Side-chain substitutions in a nanobody designed against an HNH endonuclease

The target was an HNH endonuclease: MARRHSKQDPYGDSHGEEEAPAPPPSCWLCGRATGKTIIWHHPVPKSRGGRDVVPMHAICQQTLTLNFTNSELQRHGMDVESLLANPNVRKFVDWVANKDPDFTATLARKKR

The starting nanobody, numbered sequentially along its chain, was: EVQLVESGGGLVQPGGSLRLSCAASGFKFSLRLMSWVRQAPGKGLEWIGRILYGGVTEYNPSLKSLVTISRDNSKNTLYLQMNSLRAEDTATYYCARVRPGFPKTPLGFDIWGQGTTVTVSS

In silico complex, binder last:
Amino acid sequence: MARRHSKQDPYGDSHGEEEAPAPPPSCWLCGRATGKTIIWHHPVPKSRGGRDVVPMHAICQQTLTLNFTNSELQRHGMDVESLLANPNVRKFVDWVANKDPDFTATLARKKR
Amino acid sequence: EVQLVESGGGLVQPGGSLRLSCAASGFKFSLRLMSWVRQAPGKGLEWIGRILYGGVTEYNPSLKSLVTISRDNSKNTLYLQMNSLRAEDTATYYCARVRPGFPKTPLGFDIWGQGTTVTVSS
């Protein structure tokens, strides 16, 4: 945050921005804006280190589930760069880059 | 060491154009989202836009017609093209790396450059 902070609030303090203070959250994985539905994803499962949540699109969360085991997510799930190093995940984020925030689709890998 | 170094600022006449560059080092640039932010004298930070891993962009609606953000992942460089500049575009321009995770600050950036100053004046 730049300088003056919070005496009042996010996004400075303002004067003119009261009605639209901060931009809406962006998806933690793909970077697109979030829309009407926001999944608050636990990058580390809730059991122990799951205090942190990040905003995501549902389809982006599904892509992580399809490409990583729970053990991999427990070890590396907070590290977006490690997730993006997976070629399927990177291809996915590039594919959705121009989709609207609430875009959904059935992702096909689940089974054989 | 992680660094972002902006360049290309200077004095430009009203109506002119300017292209800023941001050289990144010390991290995997192609795996990070990047942003431009500016601060006019005496004002708060103003978000300009961000650019996704493959080059798709999102802009501040009030600046969308004036700016273009691009990236060259092979050169680890982020760009900001500005056109039709006016006196109120006088500011220090920062490139910033977008923080993955839920940001605690309003802007959600974890690494900032030192900024490059643009002055629009006759």

All structures here were computed, so every effect on binding is a prediction, not a measurement.

1. The first candidate carried T105N in the binder's CDR3 loop, where Thr105 had no lasting contact with the target. Predicted affinity decreased sharply, and the starting design remained the parent, the basis for further substitutions. The candidate could not be placed reliably on the target. Lost contacts did not explain this, though threonine's branched side chain may have helped shape the loop.

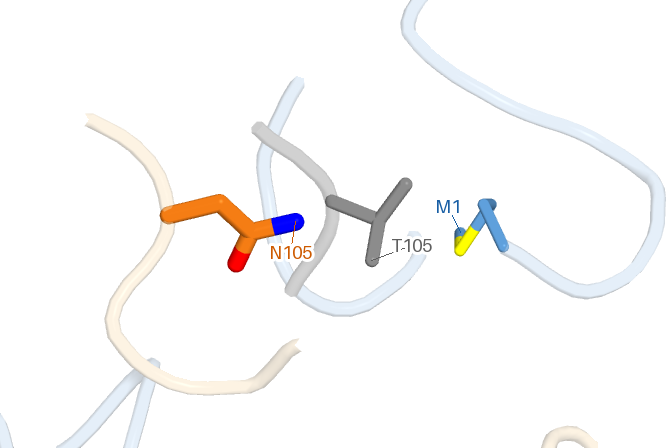
T105N is overlaid on the parent's pose near target Met1, with the old side chain gray, the new one orange and the target blue. Dashes in these pictures mark polar contacts in a single prediction; the text follows the consensus of the predictions, so the two can differ.

2. T105N+P106Y paired that substitution with a change at neighboring Pro106, which grazed target Pro10. This candidate greatly underperformed the parent in silico and had no dependable binding geometry. Tyrosine at 106 evidently could not make up for asparagine at 105.

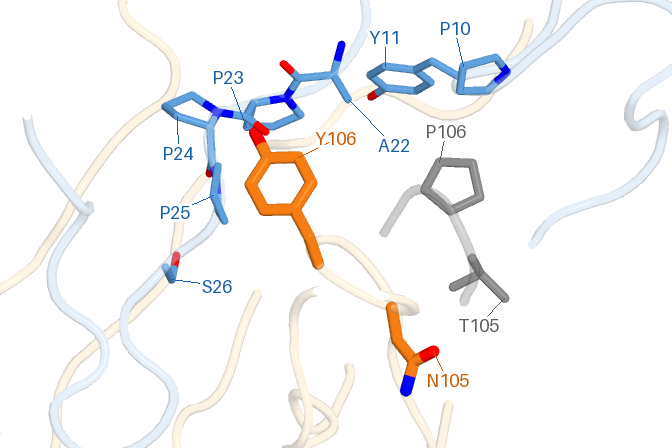
T105N+P106Y is shown on the parent's pose with target Pro10, Tyr11 and Ala22 through Ser26.

3. Y53E+P106A changed the same proline along with Tyr53 in CDR2. That tyrosine lay against target Cys30, Leu84 and Val93, hydrogen-bonded to the backbone of Leu29, and bonded to Arg90 through its own backbone. The predicted effect was strongly negative, and no credible complex emerged. A charged glutamate probably suited this largely nonpolar patch poorly, although P106A may have contributed.

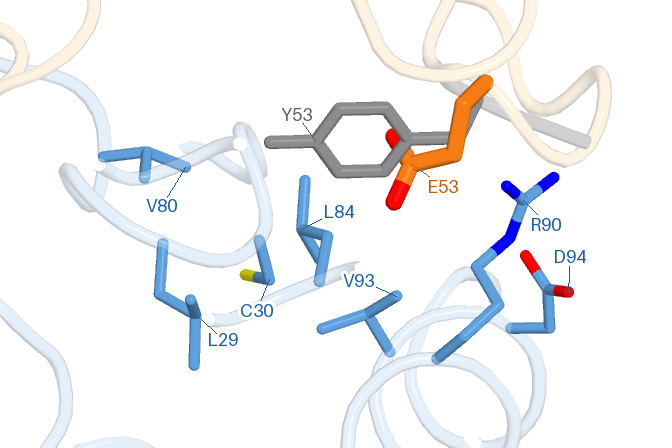
Y53E is overlaid on the parent's pose among target Leu29, Cys30, Leu84, Arg90 and Val93.

4. R32N+V56S replaced CDR1 Arg32, which formed a salt bridge with target Glu81, and CDR2 Val56, which rested on target Ala97 and Asn98. Predicted affinity was much lower. Asn32 hydrogen-bonded to Glu81 and Ser56 to Asn98, but the binder shifted, gaining some packing elsewhere while losing hydrogen bonds to target Arg90 and Ser26. The new polar contacts apparently did not repay the loss of a charge pair and a hydrophobic side chain.

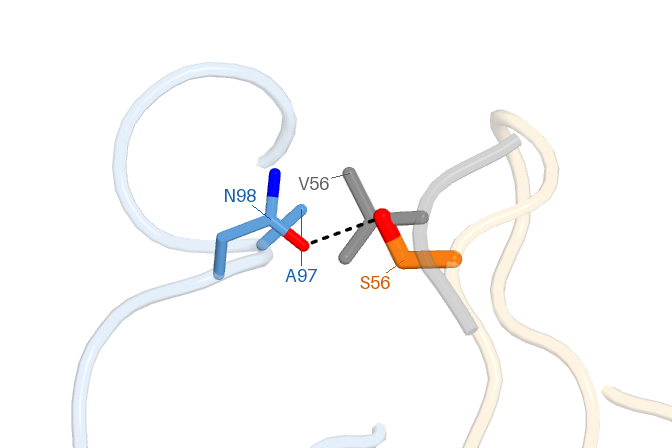
V56S appears beside target Ala97 and Asn98.

5. L52M altered CDR2 Leu52, which sat against target Gly31 and Ala97. Predicted affinity increased, and this candidate became the parent. Met52 kept both contacts and also reached target Arg32. Elsewhere, binder Leu33 met target Gly31, and the backbone of binder Phe102 hydrogen-bonded to target Ser26. In this setting, the longer, more flexible methionine may have let the loops settle more closely.

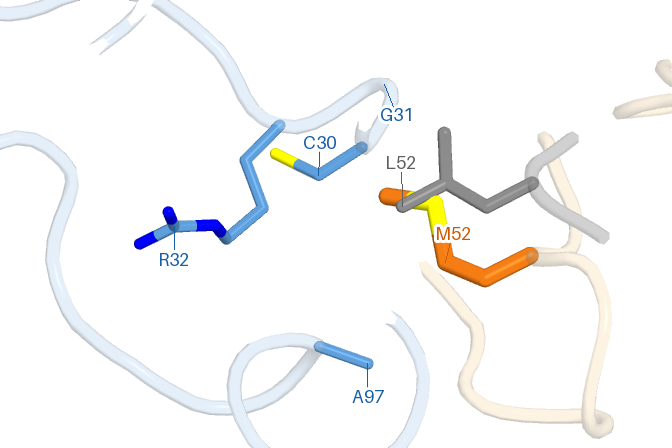
L52M is drawn with target Cys30, Gly31, Arg32 and Ala97.

6. In L31A+P103S, the residues replaced were CDR1 Leu31, which touched target Glu81 and Leu84, and CDR3 Pro103, which lay against target Pro23 and Pro25. The candidate underperformed by a wide margin in silico, and its placement was uncertain. Both substitutions removed nonpolar surface, and serine probably loosened the loop as well, so either could have been responsible.

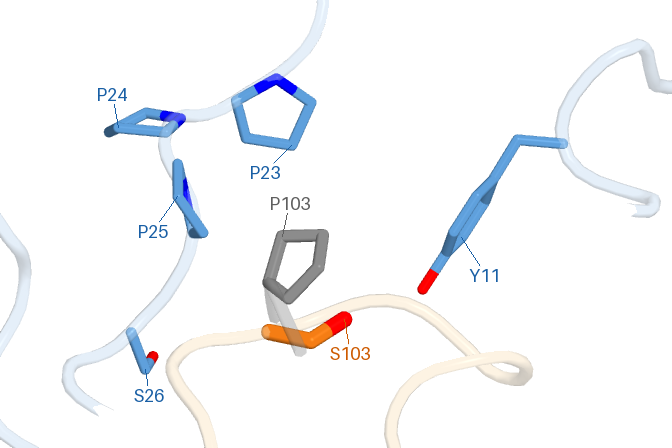
P103S is shown on the parent's pose with target Tyr11 and Pro23 through Ser26.

7. S30G+G101A involved CDR1 Ser30, whose backbone hydrogen-bonded to target Arg90, and CDR3 Gly101, which skimmed target Pro25 through Trp28 and Pro55. Predicted affinity decreased steeply, with no trustworthy arrangement of the two chains. Glycine permits backbone shapes that other residues resist, so the pair may have made CDR1 too mobile, CDR3 too restricted, or both.

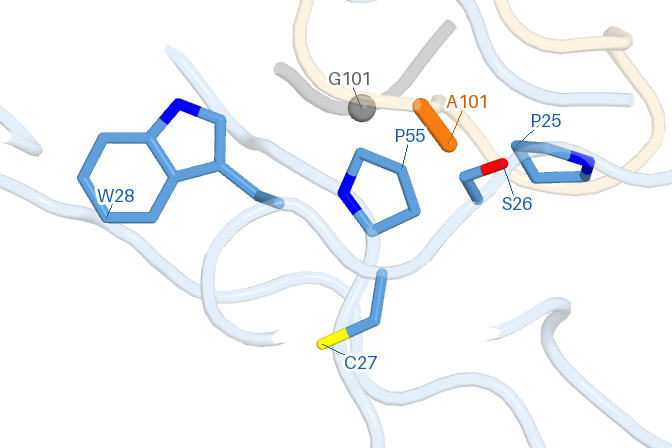
G101A is overlaid on the parent's pose beside target Pro25 through Trp28 and Pro55.

8. F102R+L107N changed two hydrophobic CDR3 residues. Phe102 bonded to target Ser26 through its backbone, while Leu107 had no consistent target partner. The predicted effect was large and negative, and the binding mode was unresolved. Arginine could in principle make the same backbone bonds, which suggested that one or both original side chains helped support the loop.

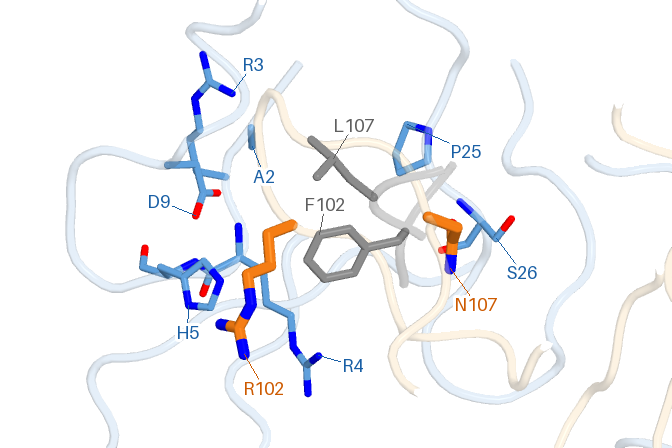
F102R+L107N appears on the parent's pose with target Ala2 through His5, Asp9, Pro25 and Ser26.

9. P106Y came next on its own, at a CDR3 proline with no persistent target contact in this parent. Predicted affinity was far lower, and the candidate found no convincing position on the target. The contacts offered no explanation, but exchanging proline's constrained backbone for a bulky aromatic residue may have rearranged the loop.

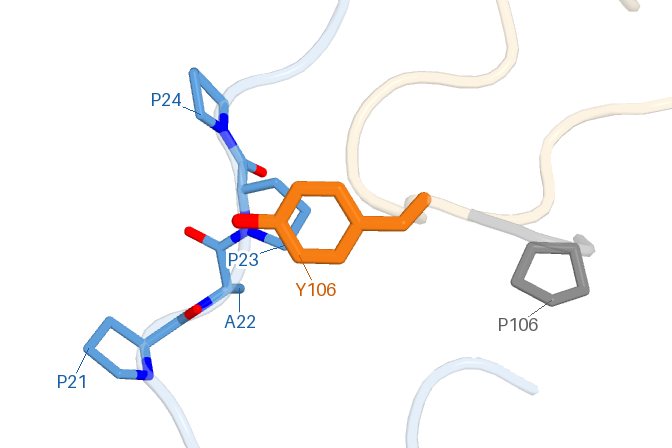
P106Y is overlaid on the parent's pose near target Pro21 through Pro24.

10. T105N was then applied to the Met52 parent, in which Thr105 leaned against target Pro23. The candidate heavily underperformed in silico and gave no reliable complex. Losing that packing could have mattered, but candidate 1 had fared similarly with none to lose, so an effect on loop shape fitted both cases better.

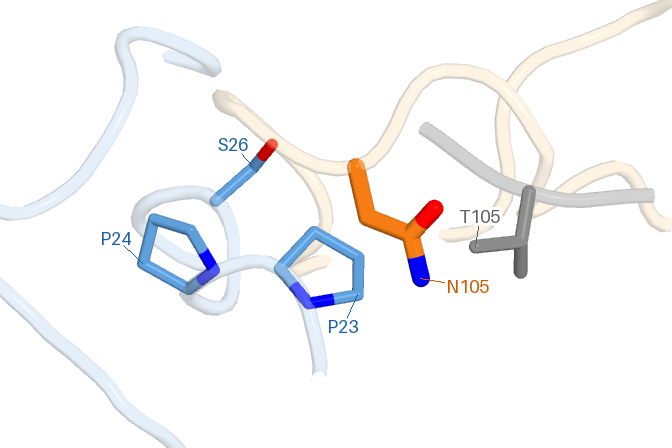
T105N is shown on the parent's pose with target Pro23, Pro24 and Ser26.

11. G101W placed tryptophan at the CDR3 glycine that lightly touched target Pro25 through Trp28 and Pro55. The predicted effect was severely negative, leaving no well-defined pose. Together with candidate 7, which had alanine here, this suggested that the position either lacked room for a side chain or required glycine's backbone freedom.

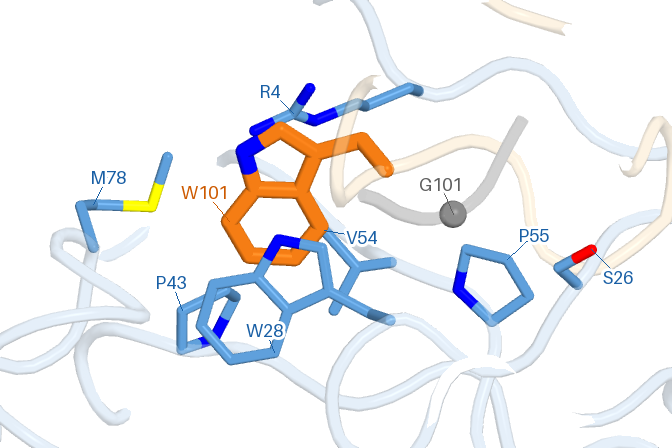
G101W is overlaid on the parent's pose among target residues including Ser26, Trp28, Val54 and Pro55.

12. V56I+F102I introduced isoleucine at CDR2 Val56, which contacted target Ala97 and Asn98, and at CDR3 Phe102, whose backbone bonded to target Ser26. Predicted affinity decreased greatly, and new contacts could not be assigned with confidence. Both sites stayed hydrophobic, so shape was the likelier issue: extra bulk at 56, or a branched chain replacing a flat ring at 102.

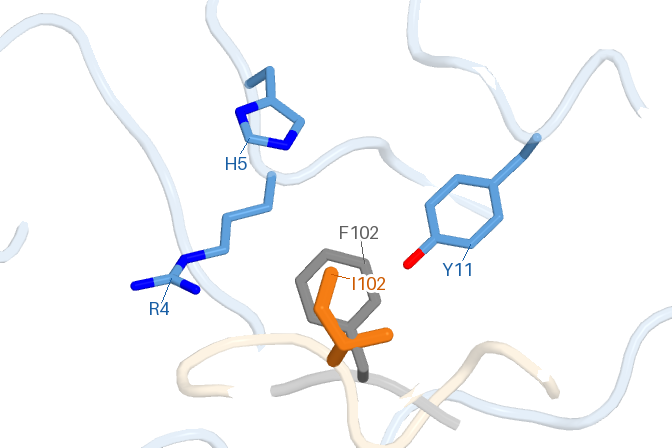
F102I appears on the parent's pose with target Arg4, His5 and Tyr11.

13. R50L+P103L replaced CDR2 Arg50, which hydrogen-bonded to target Ser26 and the backbone of Gly31, and CDR3 Pro103, the partner of target Pro23 and Pro25. Predicted affinity was much lower than the parent's. In a shifted pose, Leu50 only brushed Gly31 and Leu103 lay against Ser26, while binder Phe102 lost its bonds to Ser26 and Thr105 left Pro23. Leucine offered neither arginine's hydrogen-bonding side chain nor proline's rigidity, and either loss may have displaced CDR3.

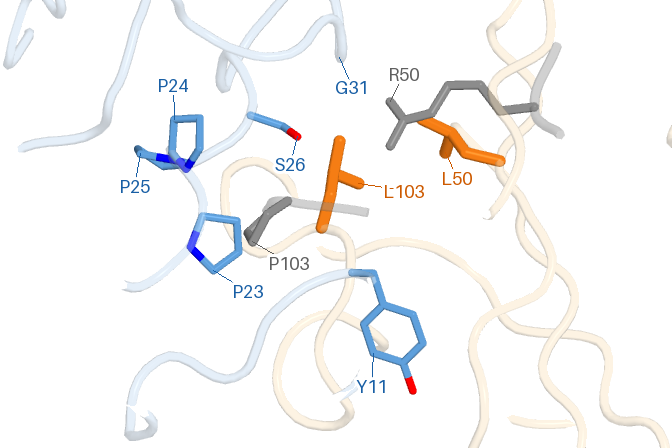
R50L+P103L is drawn with target Tyr11, Pro23 through Ser26 and Gly31.

14. K104P+P106Y changed Lys104 and Pro106 in CDR3, neither of which engaged the target steadily. The candidate outperformed the parent in silico and took its place. The pose shifted, with Pro104 resting against target Tyr11 and Tyr106 just reaching target Ser6. Because P106Y alone had been strongly negative in the same parent, K104P made the difference, perhaps by restoring stiffness lost at 106. Whether it would have helped without Tyr106 was not tested.

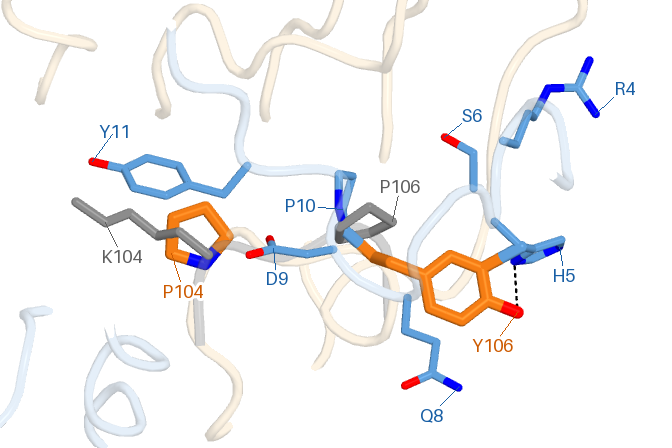
K104P+P106Y is shown with the parent laid onto the candidate's pose, near target residues including Ser6, Pro10 and Tyr11.

15. R50Y+P103E exchanged Arg50, still hydrogen-bonded to target Ser26 and the Gly31 backbone, and Pro103, still against target Pro23 and Pro25. The predicted effect was strongly negative, and the binder had no clear docking position. Tyrosine may have been unable to reproduce arginine's bonds, and glutamate was probably a poor match for nonpolar proline rings. As in candidate 13, the two effects could not be separated.

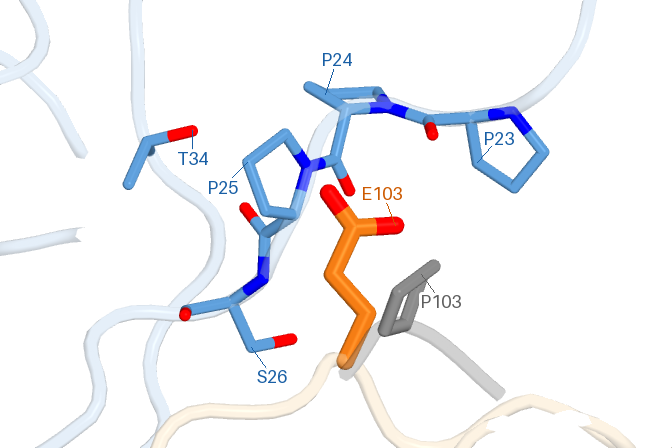
P103E is overlaid on the parent's pose with target Pro23 through Ser26 and Thr34.

16. T105N was made in the remodeled CDR3, where Thr105 had only glancing contact with target Pro10 and Pro23. Predicted affinity decreased sharply, again without a dependable pose. The same result in three parents with differing contacts pointed to a structural role for threonine within the loop.

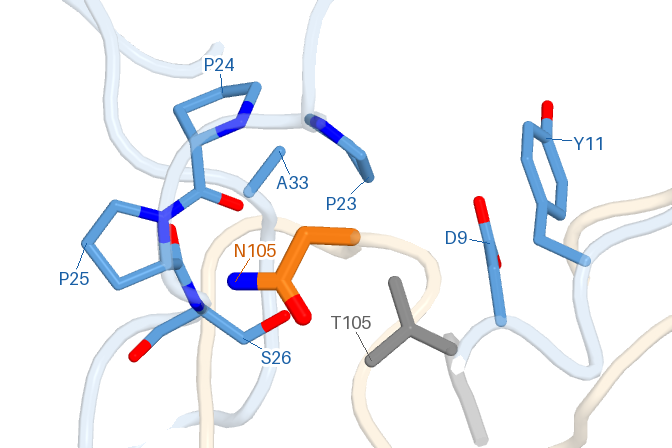
T105N appears on the parent's pose with target residues including Asp9, Tyr11 and Pro23 through Ser26.

17. M52L+T57A combined two CDR2 substitutions. Met52 touched target Gly31, Arg32 and Ala97, whereas Thr57 had no regular target contact. Predicted affinity was higher, and both were carried forward. The restored Leu52 kept Gly31 and Ala97 but no longer reached Arg32, and Ala57 gained no lasting partner, so these contacts did not explain the improvement. Given candidate 5, either Ala57 outweighed a cost at 52 or the preference there depended on the surrounding sequence.

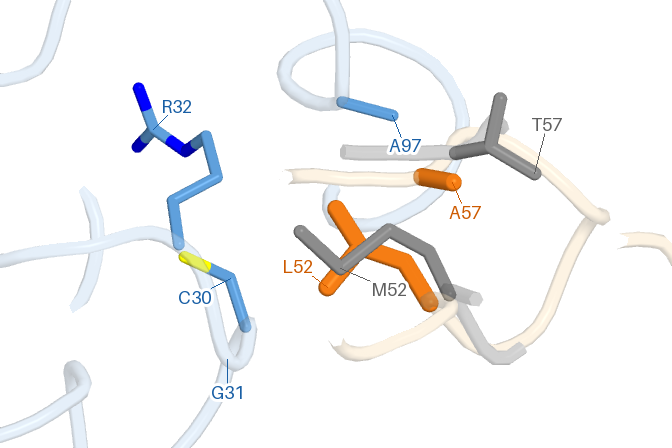
M52L+T57A is drawn with target Cys30, Gly31, Arg32 and Ala97.

18. L33F+Y53R changed CDR1 Leu33, which lay on target Gly31, and CDR2 Tyr53, which covered target Cys30, Leu84 and Val93 and bonded to Leu29 and Arg90. The candidate greatly underperformed in silico, and the parent was kept. Phe33 touched Cys30 and Gly31, but Arg53 retained only Leu84. The binder moved, gaining a backbone bond from its Gly101 to target Ser26 while losing the salt bridge to target Glu81 and the bond from its Ser30 to target Arg90. As in candidate 3, a charge replacing the aromatic ring was a plausible cause, though it was never tested alone.

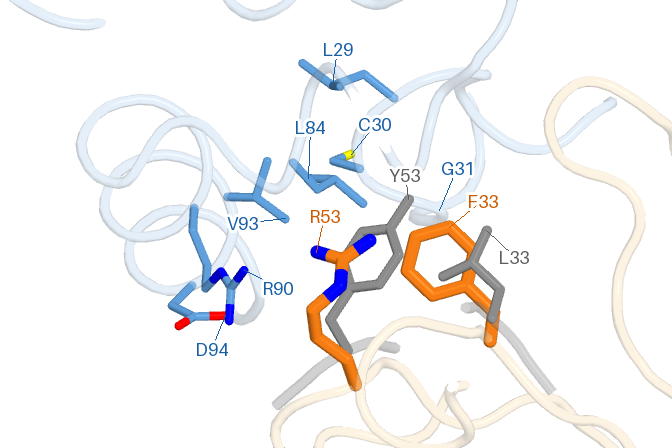
L33F+Y53R is shown among target Leu29 through Gly31, Leu84, Arg90, Val93 and Asp94.

The best design overall was candidate 17, with far higher predicted affinity than the starting nanobody. Since position 52 had returned to leucine, it differed from the start only by T57A+K104P+P106Y.

Its sequence was: EVQLVESGGGLVQPGGSLRLSCAASGFKFSLRLMSWVRQAPGKGLEWIGRILYGGVAEYNPSLKSLVTISRDNSKNTLYLQMNSLRAEDTATYYCARVRPGFPPTYLGFDIWGQGTTVTVSS

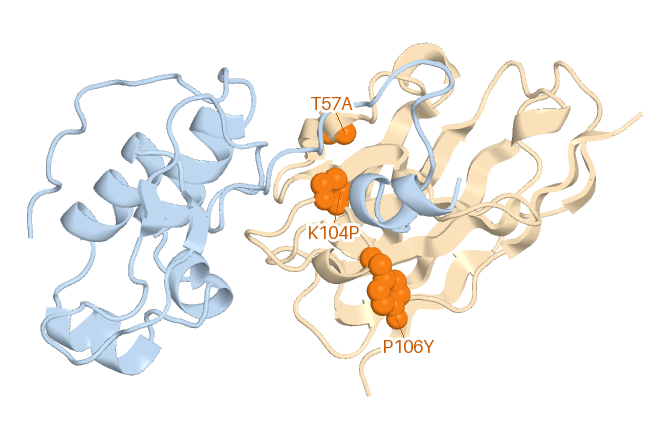
The final complex shows the target in pale blue and the binder in pale orange, with side chains that differ from the start as orange spheres.

In this confidently modeled complex, all three binder loops carried the interface. In CDR2, the predictions favored an aromatic Tyr53 over target Cys30, Leu84 and Val93, with leucine or methionine at 52 and a compact Val56 beside target Ala97. Long polar side chains, binder Arg50 and Glu58, hydrogen-bonded to the target backbone at Gly31 and Ala33. In CDR1, the favored arrangement placed a positive Arg32 and a nonpolar Leu31 against target Glu81, Leu33 on target Gly31, and the Ser30 backbone at target Arg90.

In CDR3, the predictions appeared to favor a particular loop shape. The backbones of Gly101 and Phe102 bonded to target Ser26, while the rigid rings of Pro103 and Pro104 met target Pro25 and Pro23. The clearest things to avoid were asparagine in place of Thr105, tryptophan at 101, and Tyr106 without Pro104. Paired substitutions also argued, less directly, against a charge at 53, the loss of either interface arginine, and the replacement of Phe102 or Pro103.